Researcher: The target is adenylyl-sulfate kinase from Pseudomonadota, possibly just one domain.

Target: MVIWMIGLAGSGKTTVGRALYERMKMKNPATVFLDGDHVREIMGDDLGHTIEDRERNGRRICNLCHYFDSQGIDVVACVLSLFHEQQDWNREHLTEYFEVFIDVPMAVLEERDQKQLYSGARAGQIKNVAGIDIPFTPPKQPNLVIENGAFCDDFSSHVNKVLSAISARRGETS

Starting minibinder: GDRDRDREEFRFFALVLVVLRENFPNPENFEPAFFRVIPRDVLKDDSIYPRLLSFFKDFAEKRGDDDYAFVRLFLRRRRRRR

Predicted complex (target, then binder):
Amino acid sequence: MVIWMIGLAGSGKTTVGRALYERMKMKNPATVFLDGDHVREIMGDDLGHTIEDRERNGRRICNLCHYFDSQGIDVVACVLSLFHEQQDWNREHLTEYFEVFIDVPMAVLEERDQKQLYSGARAGQIKNVAGIDIPFTPPKQPNLVIENGAFCDDFSSHVNKVLSAISARRGETS
Amino acid sequence: GDRDRDREEFRFFALVLVVLRENFPNPENFEPAFFRVIPRDVLKDDSIYPRLLSFFKDFAEKRGDDDYAFVRLFLRRRRRRR
Repeated sequence: MVIWMIGLAGSGKTTVGRALYERMKMKNPATVFLDGDHVREIMGDDLGHTIEDRERNGRRICNLCHYFDSQGIDVVACVLSLFHEQQDWNREHLTEYFEVFIDVPMAVLEERDQKQLYSGARAGQIKNVAGIDIPFTPPKQPNLVIENGAFCDDFSSHVNKVLSAISARRGETS
Repeated sequence: GDRDRDREEFRFFALVLVVLRENFPNPENFEPAFFRVIPRDVLKDDSIYPRLLSFFKDFAEKRGDDDYAFVRLFLRRRRRRR
């Protein structure tokens, strides 16, 4: 199964995704965690943050998910995920695809201003920022939307929501 | 062409192997054929290079010696990472 965690920078997608991964790995050791920025680092930072480079990096992550899925390995992938075509491709080609959108209002992301990304983009000092000078459109067909706009330090609640939604989709009950 | 596609395939498999190494540090818990053939002394500071090199050696032998030389050059880049 591939769990595709979508969110803008500063949404908390990686924090929620890593907590989810840790819980899944206890039950299934054949579980992998992917993060879009880490994939860039492994490849030697050959892709930046232009739309074209984001498309190529997203394709790499889709291909990783497909490979691990073909080997019976579960995946938690944390991806900004700008491209609805890649989400559609995942739904078509993955054995089991579960799409989670970590929804945070732009005003809240700018207030959080992780690593001064958004203030730097508004000042024109940083280019190619999704949600500022690169359009971000929420996923069209998420299996679950998690609202993470309010101050909340309870990521266990978000992880429980994901696990419960997966169980409900599979027809599993308490 | 074919060589550019083959180079991207090698880079993709290198990416796969790095991800596997990070997520499965104990080879006994993950059983792809690659991890079974990795020598035990590969656990040194450059432990990732011998595993990737052995994997891509088998793959490159099916595709040609030039692809093997490329894999060696690609793997050497990791020495300059954190």

How does the binder sit?

Modeller: Its first helix lays Phe12, Leu15, Val16 and Val19 on a hydrophobic target patch that includes Ile42, Leu64, Tyr67 and Phe68. At one end, binder Arg11 forms a salt bridge with target Asp46; at the other, Glu22 and Asn23 make hydrogen bonds. All structures and binding outcomes here are computed, not measured.

Researcher: Each mutant builds on the best design so far and is compared with it. Would the binder lose grip with Val16 to Met?

Modeller: No, its predicted grip tightens greatly. Valine touches target Tyr67 and Phe68; the longer methionine also reaches Leu64, probably filling the patch better. This becomes the best design so far.

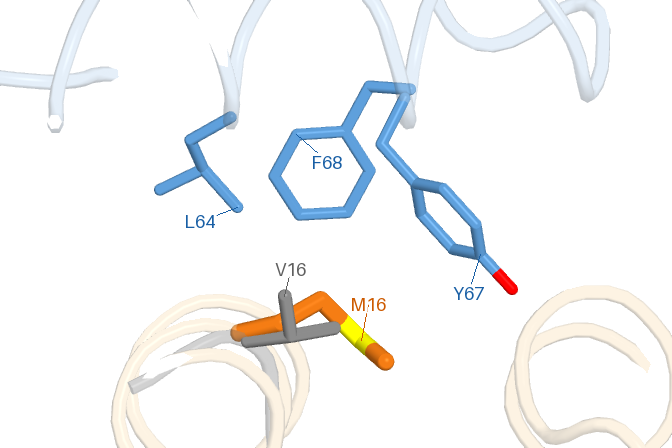
Val16 to Met beside target Leu64, Tyr67 and Phe68, with the old side chain gray, the new orange and the target blue. Throughout, dashed lines are the polar contacts of just the one model drawn; the text goes by what most predictions agree on, which may be fewer bonds.

Researcher: How would binding shift with Val19 to Ile and Phe59 to Tyr?

Modeller: It would probably strengthen. Ile19 keeps target Leu34 and Phe68 and adds Ile42, which Tyr59 also grazes. Either could help, and both carry forward.

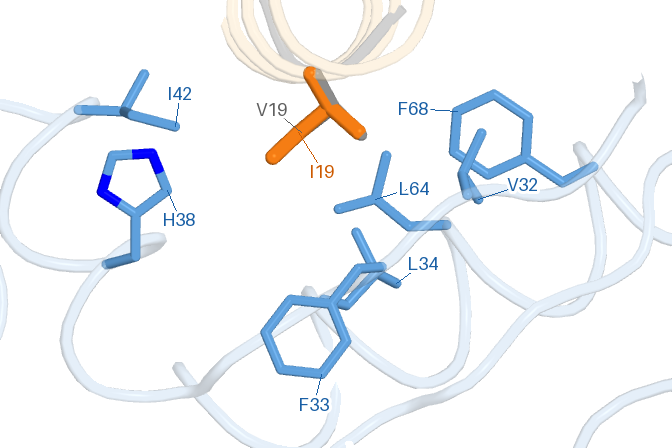
Val19 to Ile near target Leu34, Ile42 and Phe68.

Researcher: Is binding preserved with Met16 to Val and Lys62 to Arg?

Modeller: No, predicted binding is reduced. Arg62 gains hydrogen bonds to the target backbone at Glu41 and Ile42, but Val16 gives up Leu64, the likelier cause. Neither replacement stays.

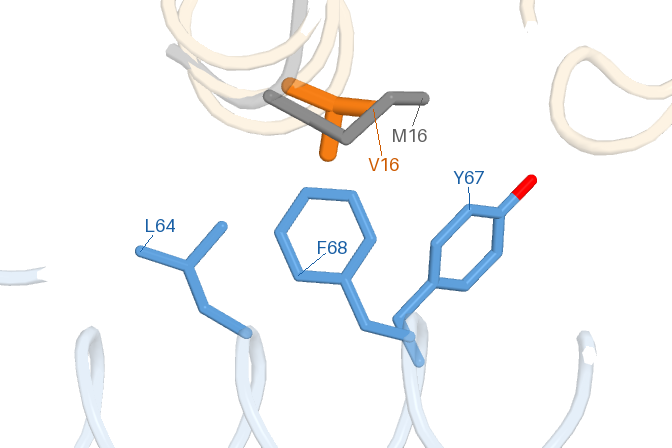
Met16 to Val beside target Leu64, Tyr67 and Phe68.

Researcher: Would you expect Ala69 to Pro and Arg78 to His to loosen the hold?

Modeller: Yes, the modelled hold loosens. Neither position steadily touches the target, so contacts explain little. Proline may disturb the binder's fifth helix.

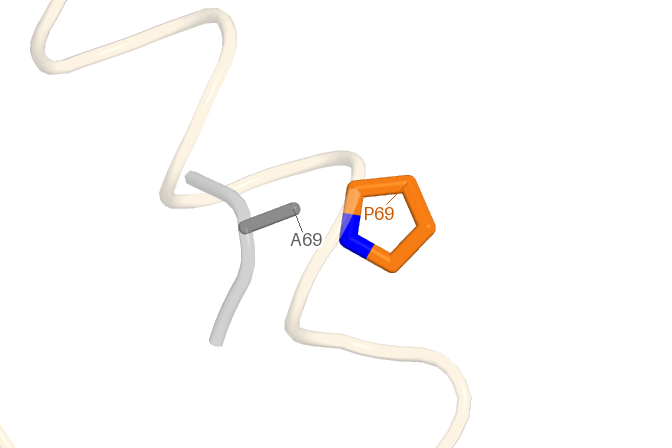
Ala69 to Pro, with no target residue close enough to draw.

Researcher: Do Leu15 to Glu and Asn23 to Tyr weaken binding?

Modeller: Yes, sharply in the prediction, with no reliable pose. Glutamate would put a charge against target Val39, Ile42, Met43 and Leu64, while tyrosine may not fit where asparagine bonds to Tyr21 and the Phe33 backbone. Either could be responsible.

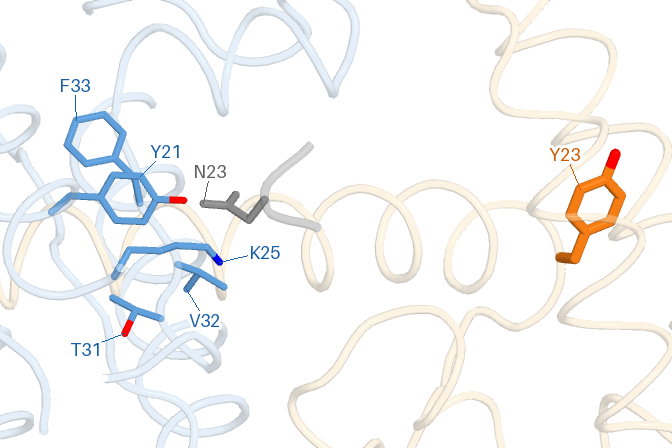
Asn23 to Tyr, laid onto the earlier design's pose, near target Tyr21, Lys25 and Phe33.

Researcher: Would a Glu22 to Asp mutant lose grip?

Modeller: Yes, its predicted grip loosens. Aspartate keeps the hydrogen bond to target His38 but no longer lies against it, so glutamate's extra carbon seems useful.

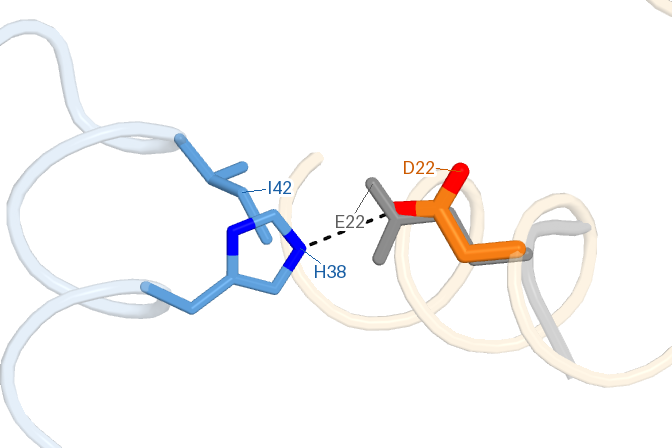
Glu22 to Asp near target His38 and Ile42.

Researcher: How would binding shift with Phe12 to Lys and Met16 to Ser?

Modeller: It would likely weaken greatly. Lys12 loses target Asn63 and Leu64, keeping only Tyr67, and Ser16 also loses Leu64. Both put polar groups on a largely greasy surface.

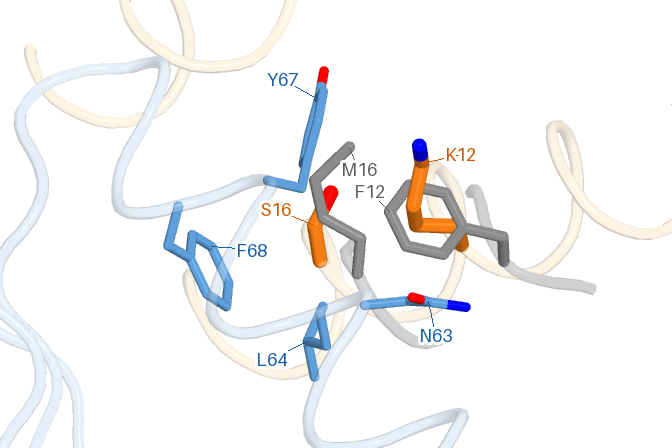
Phe12 to Lys and Met16 to Ser near target Asn63, Leu64, Tyr67 and Phe68.

Researcher: Is binding preserved with Phe24 to Tyr and Val37 to Ala?

Modeller: No, predicted binding falls steeply, and no dependable pose emerges. Phe24 rests on target Pro29 and Ala30, and Val37 on Gln71. The added hydroxyl might fit poorly, or alanine might leave a gap.

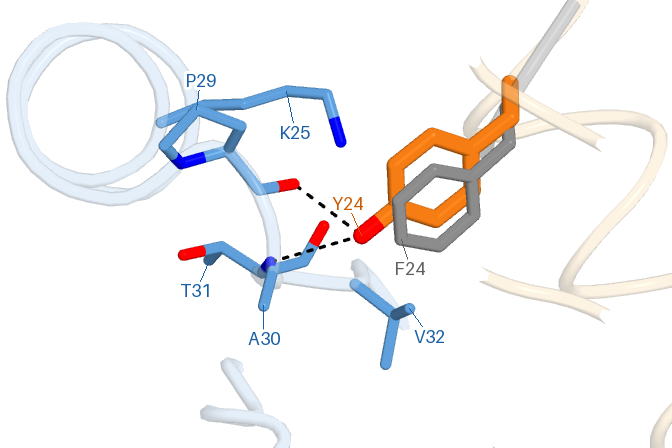
Phe24 to Tyr near target Pro29, Ala30 and Val32.

Researcher: Would you expect Arg36 to Phe and Tyr59 to Asn to loosen the hold?

Modeller: Yes, the computed hold is far looser. Phenylalanine cannot supply arginine's hydrogen bond to the target's Gln71 backbone, and Asn59 loses the light touch on Ile42. Their separate costs are unknown.

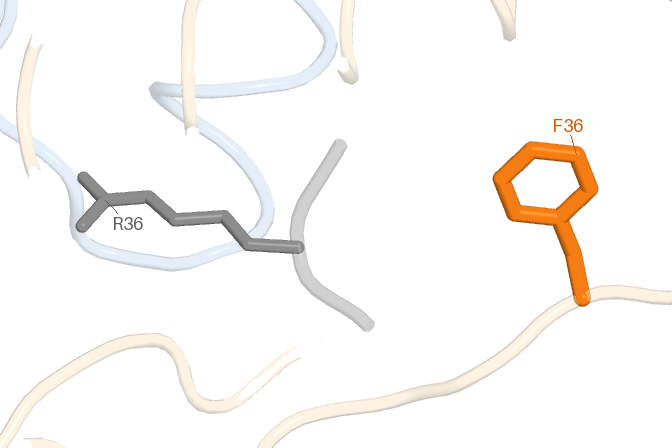
Arg36 to Phe, with the old binder laid onto the new pose and no target residue close enough to draw.

Researcher: Do Arg11 to Ala and Asn23 to Val weaken binding?

Modeller: Yes, the predicted loss is large. Ala11 forfeits the salt bridge to target Asp46. Val23 still touches target Val32 but loses the hydrogen bonds to Tyr21, Lys25 and Phe33. Both ends of the helix lose polar anchors together.

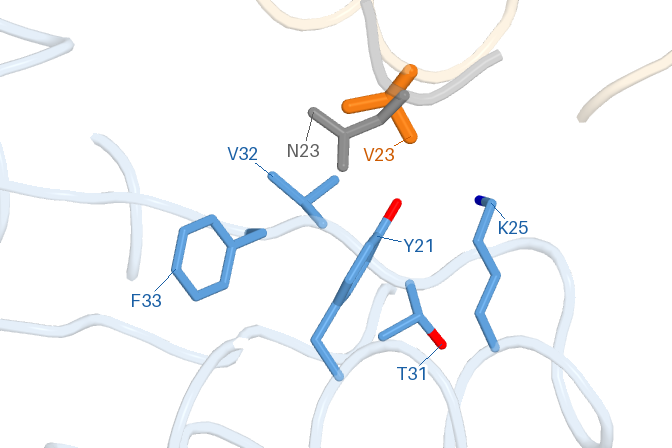
Asn23 to Val near target Tyr21, Lys25, Val32 and Phe33.

Researcher: Would a mutant with Arg11 to Lys and Phe12 to Leu lose grip?

Modeller: Yes, its modelled grip loosens greatly. Lys11 still pairs with target Asp46, and Leu12 still meets Asn63, Leu64 and Tyr67, so the contacts don't explain it. Perhaps leucine covers them less fully than a ring.

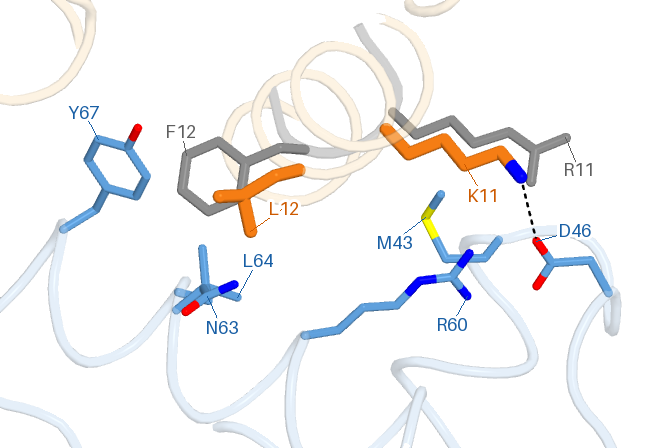
Arg11 to Lys and Phe12 to Leu near target Asp46, Asn63, Leu64 and Tyr67.

Researcher: How would binding shift with Asn23 to Gln and Pro39 to Ile?

Modeller: It would probably weaken a great deal. Gln23 retains the bonds to target Lys25 and Phe33 but misses Tyr21, perhaps through its extra length. Binder Pro39 only brushes target Tyr67, though replacing it could reshape its loop.

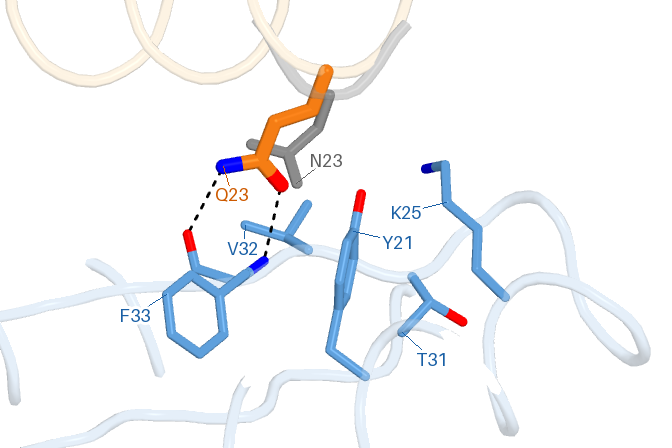
Asn23 to Gln near target Tyr21, Lys25 and Phe33.

Researcher: Is binding preserved with Leu15 to Tyr and Pro39 to Trp?

Modeller: No, predicted binding is much reduced, without a trustworthy pose. Leu15 nestles among target Val39, Ile42, Met43, Arg60 and Leu64, where tyrosine may be too bulky. Tryptophan in the binder's loop could also contribute.

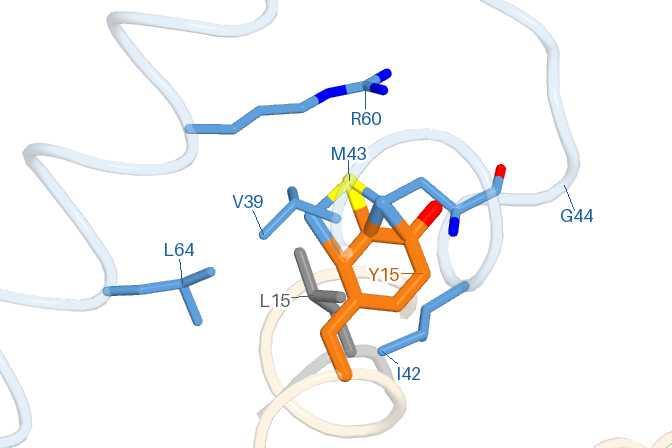
Leu15 to Tyr among target Val39, Ile42, Met43, Arg60 and Leu64.

Researcher: Would you expect Phe12 to Lys alone to loosen the hold?

Modeller: Yes, the predicted hold loosens greatly. Lysine keeps none of the ring's steady contacts with target Asn63, Leu64 and Tyr67. This replacement does large damage without Ser16.

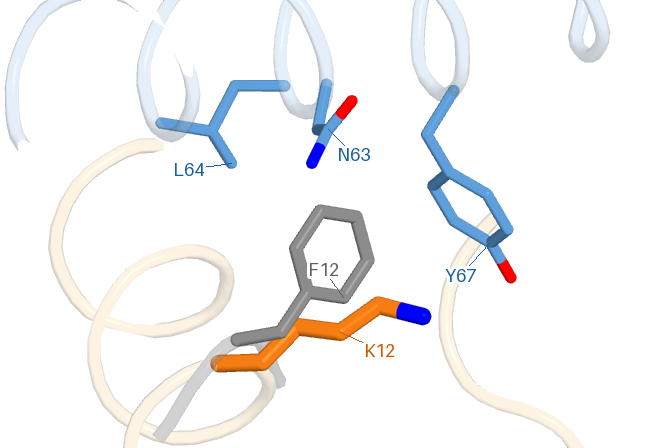
Phe12 to Lys near target Asn63, Leu64 and Tyr67.

Researcher: Do Arg11 to Lys and Glu22 to Asp weaken binding?

Modeller: Yes, predicted binding weakens. Lys11 keeps the bridge to target Asp46, while Asp22 only skims His38. The result resembles Asp22 alone, suggesting that lysine costs little and that Leu12 was the greater problem earlier.

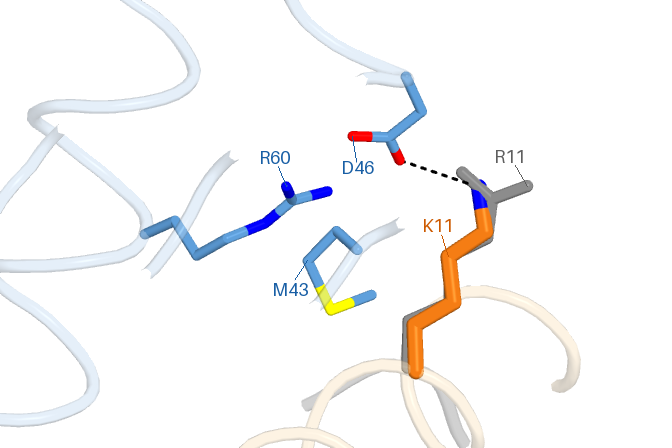
Arg11 to Lys near target Met43, Asp46 and Arg60.

Researcher: Would a mutant with Phe12 to Val and Val18 to Tyr lose grip?

Modeller: Yes, its computed grip is far weaker, and its placement is uncertain. Valine lacks the ring's reach across target Leu64 and Tyr67, while Tyr18 may crowd Ile42, which Val18 touches. Their effects can't be separated.

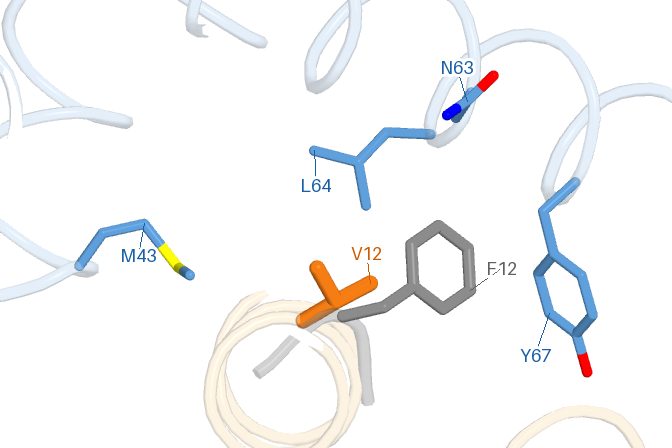
Phe12 to Val near target Asn63, Leu64 and Tyr67.

Researcher: How would binding shift with Met16 to Ile and Lys62 to Arg?

Modeller: It would probably strengthen. Ile16 keeps target Leu64, Tyr67 and Phe68, while Arg62 only grazes Glu41 and Ile42. The earlier Val16 mutant also had Arg62, so isoleucine outperforms valine, plausibly by reaching Leu64. Which replacement drives the gain over the Met16 design is unresolved. Both are kept.

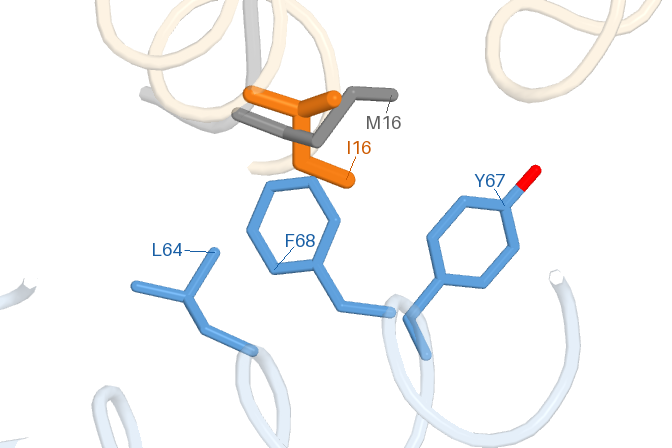
Met16 to Ile beside target Leu64, Tyr67 and Phe68.

Researcher: Which design comes out best overall?

Modeller: That last mutant, carrying Ile16, Ile19, Tyr59 and Arg62. It has a confidently modelled interface and is predicted to bind far better than the start.

Final design: GDRDRDREEFRFFALILVILRENFPNPENFEPAFFRVIPRDVLKDDSIYPRLLSFFKDYAERRGDDDYAFVRLFLRRRRRRR

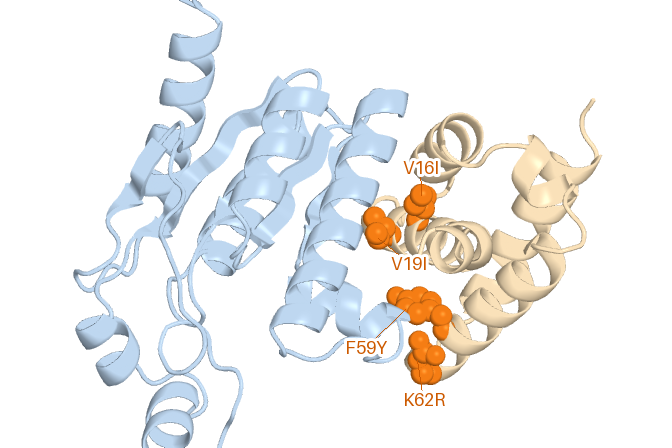
The final complex, with the target pale blue, the binder pale orange and side chains that differ from the start as orange spheres.

Researcher: What does this target want from a binder?

Modeller: The predictions favor a helix with a well-fitted hydrophobic face. That means phenylalanine at binder position 12, against target Leu64 and Tyr67, and methionine or isoleucine at 16, long enough to reach Leu64. Leu15 and Ile19 complete the face, though neither was changed alone.

Around it, they favor a positive side chain at 11 for target Asp46, glutamate at 22 for His38, and asparagine at 23 for Tyr21 and the nearby backbone. Binder Phe24, Arg36 and Val37 appear worth keeping, on evidence from paired replacements.

They disfavor charged or small polar residues on the hydrophobic face, smaller side chains at 12 or 22 and, more tentatively, bulky rings at 15 or 18 and proline within a helix.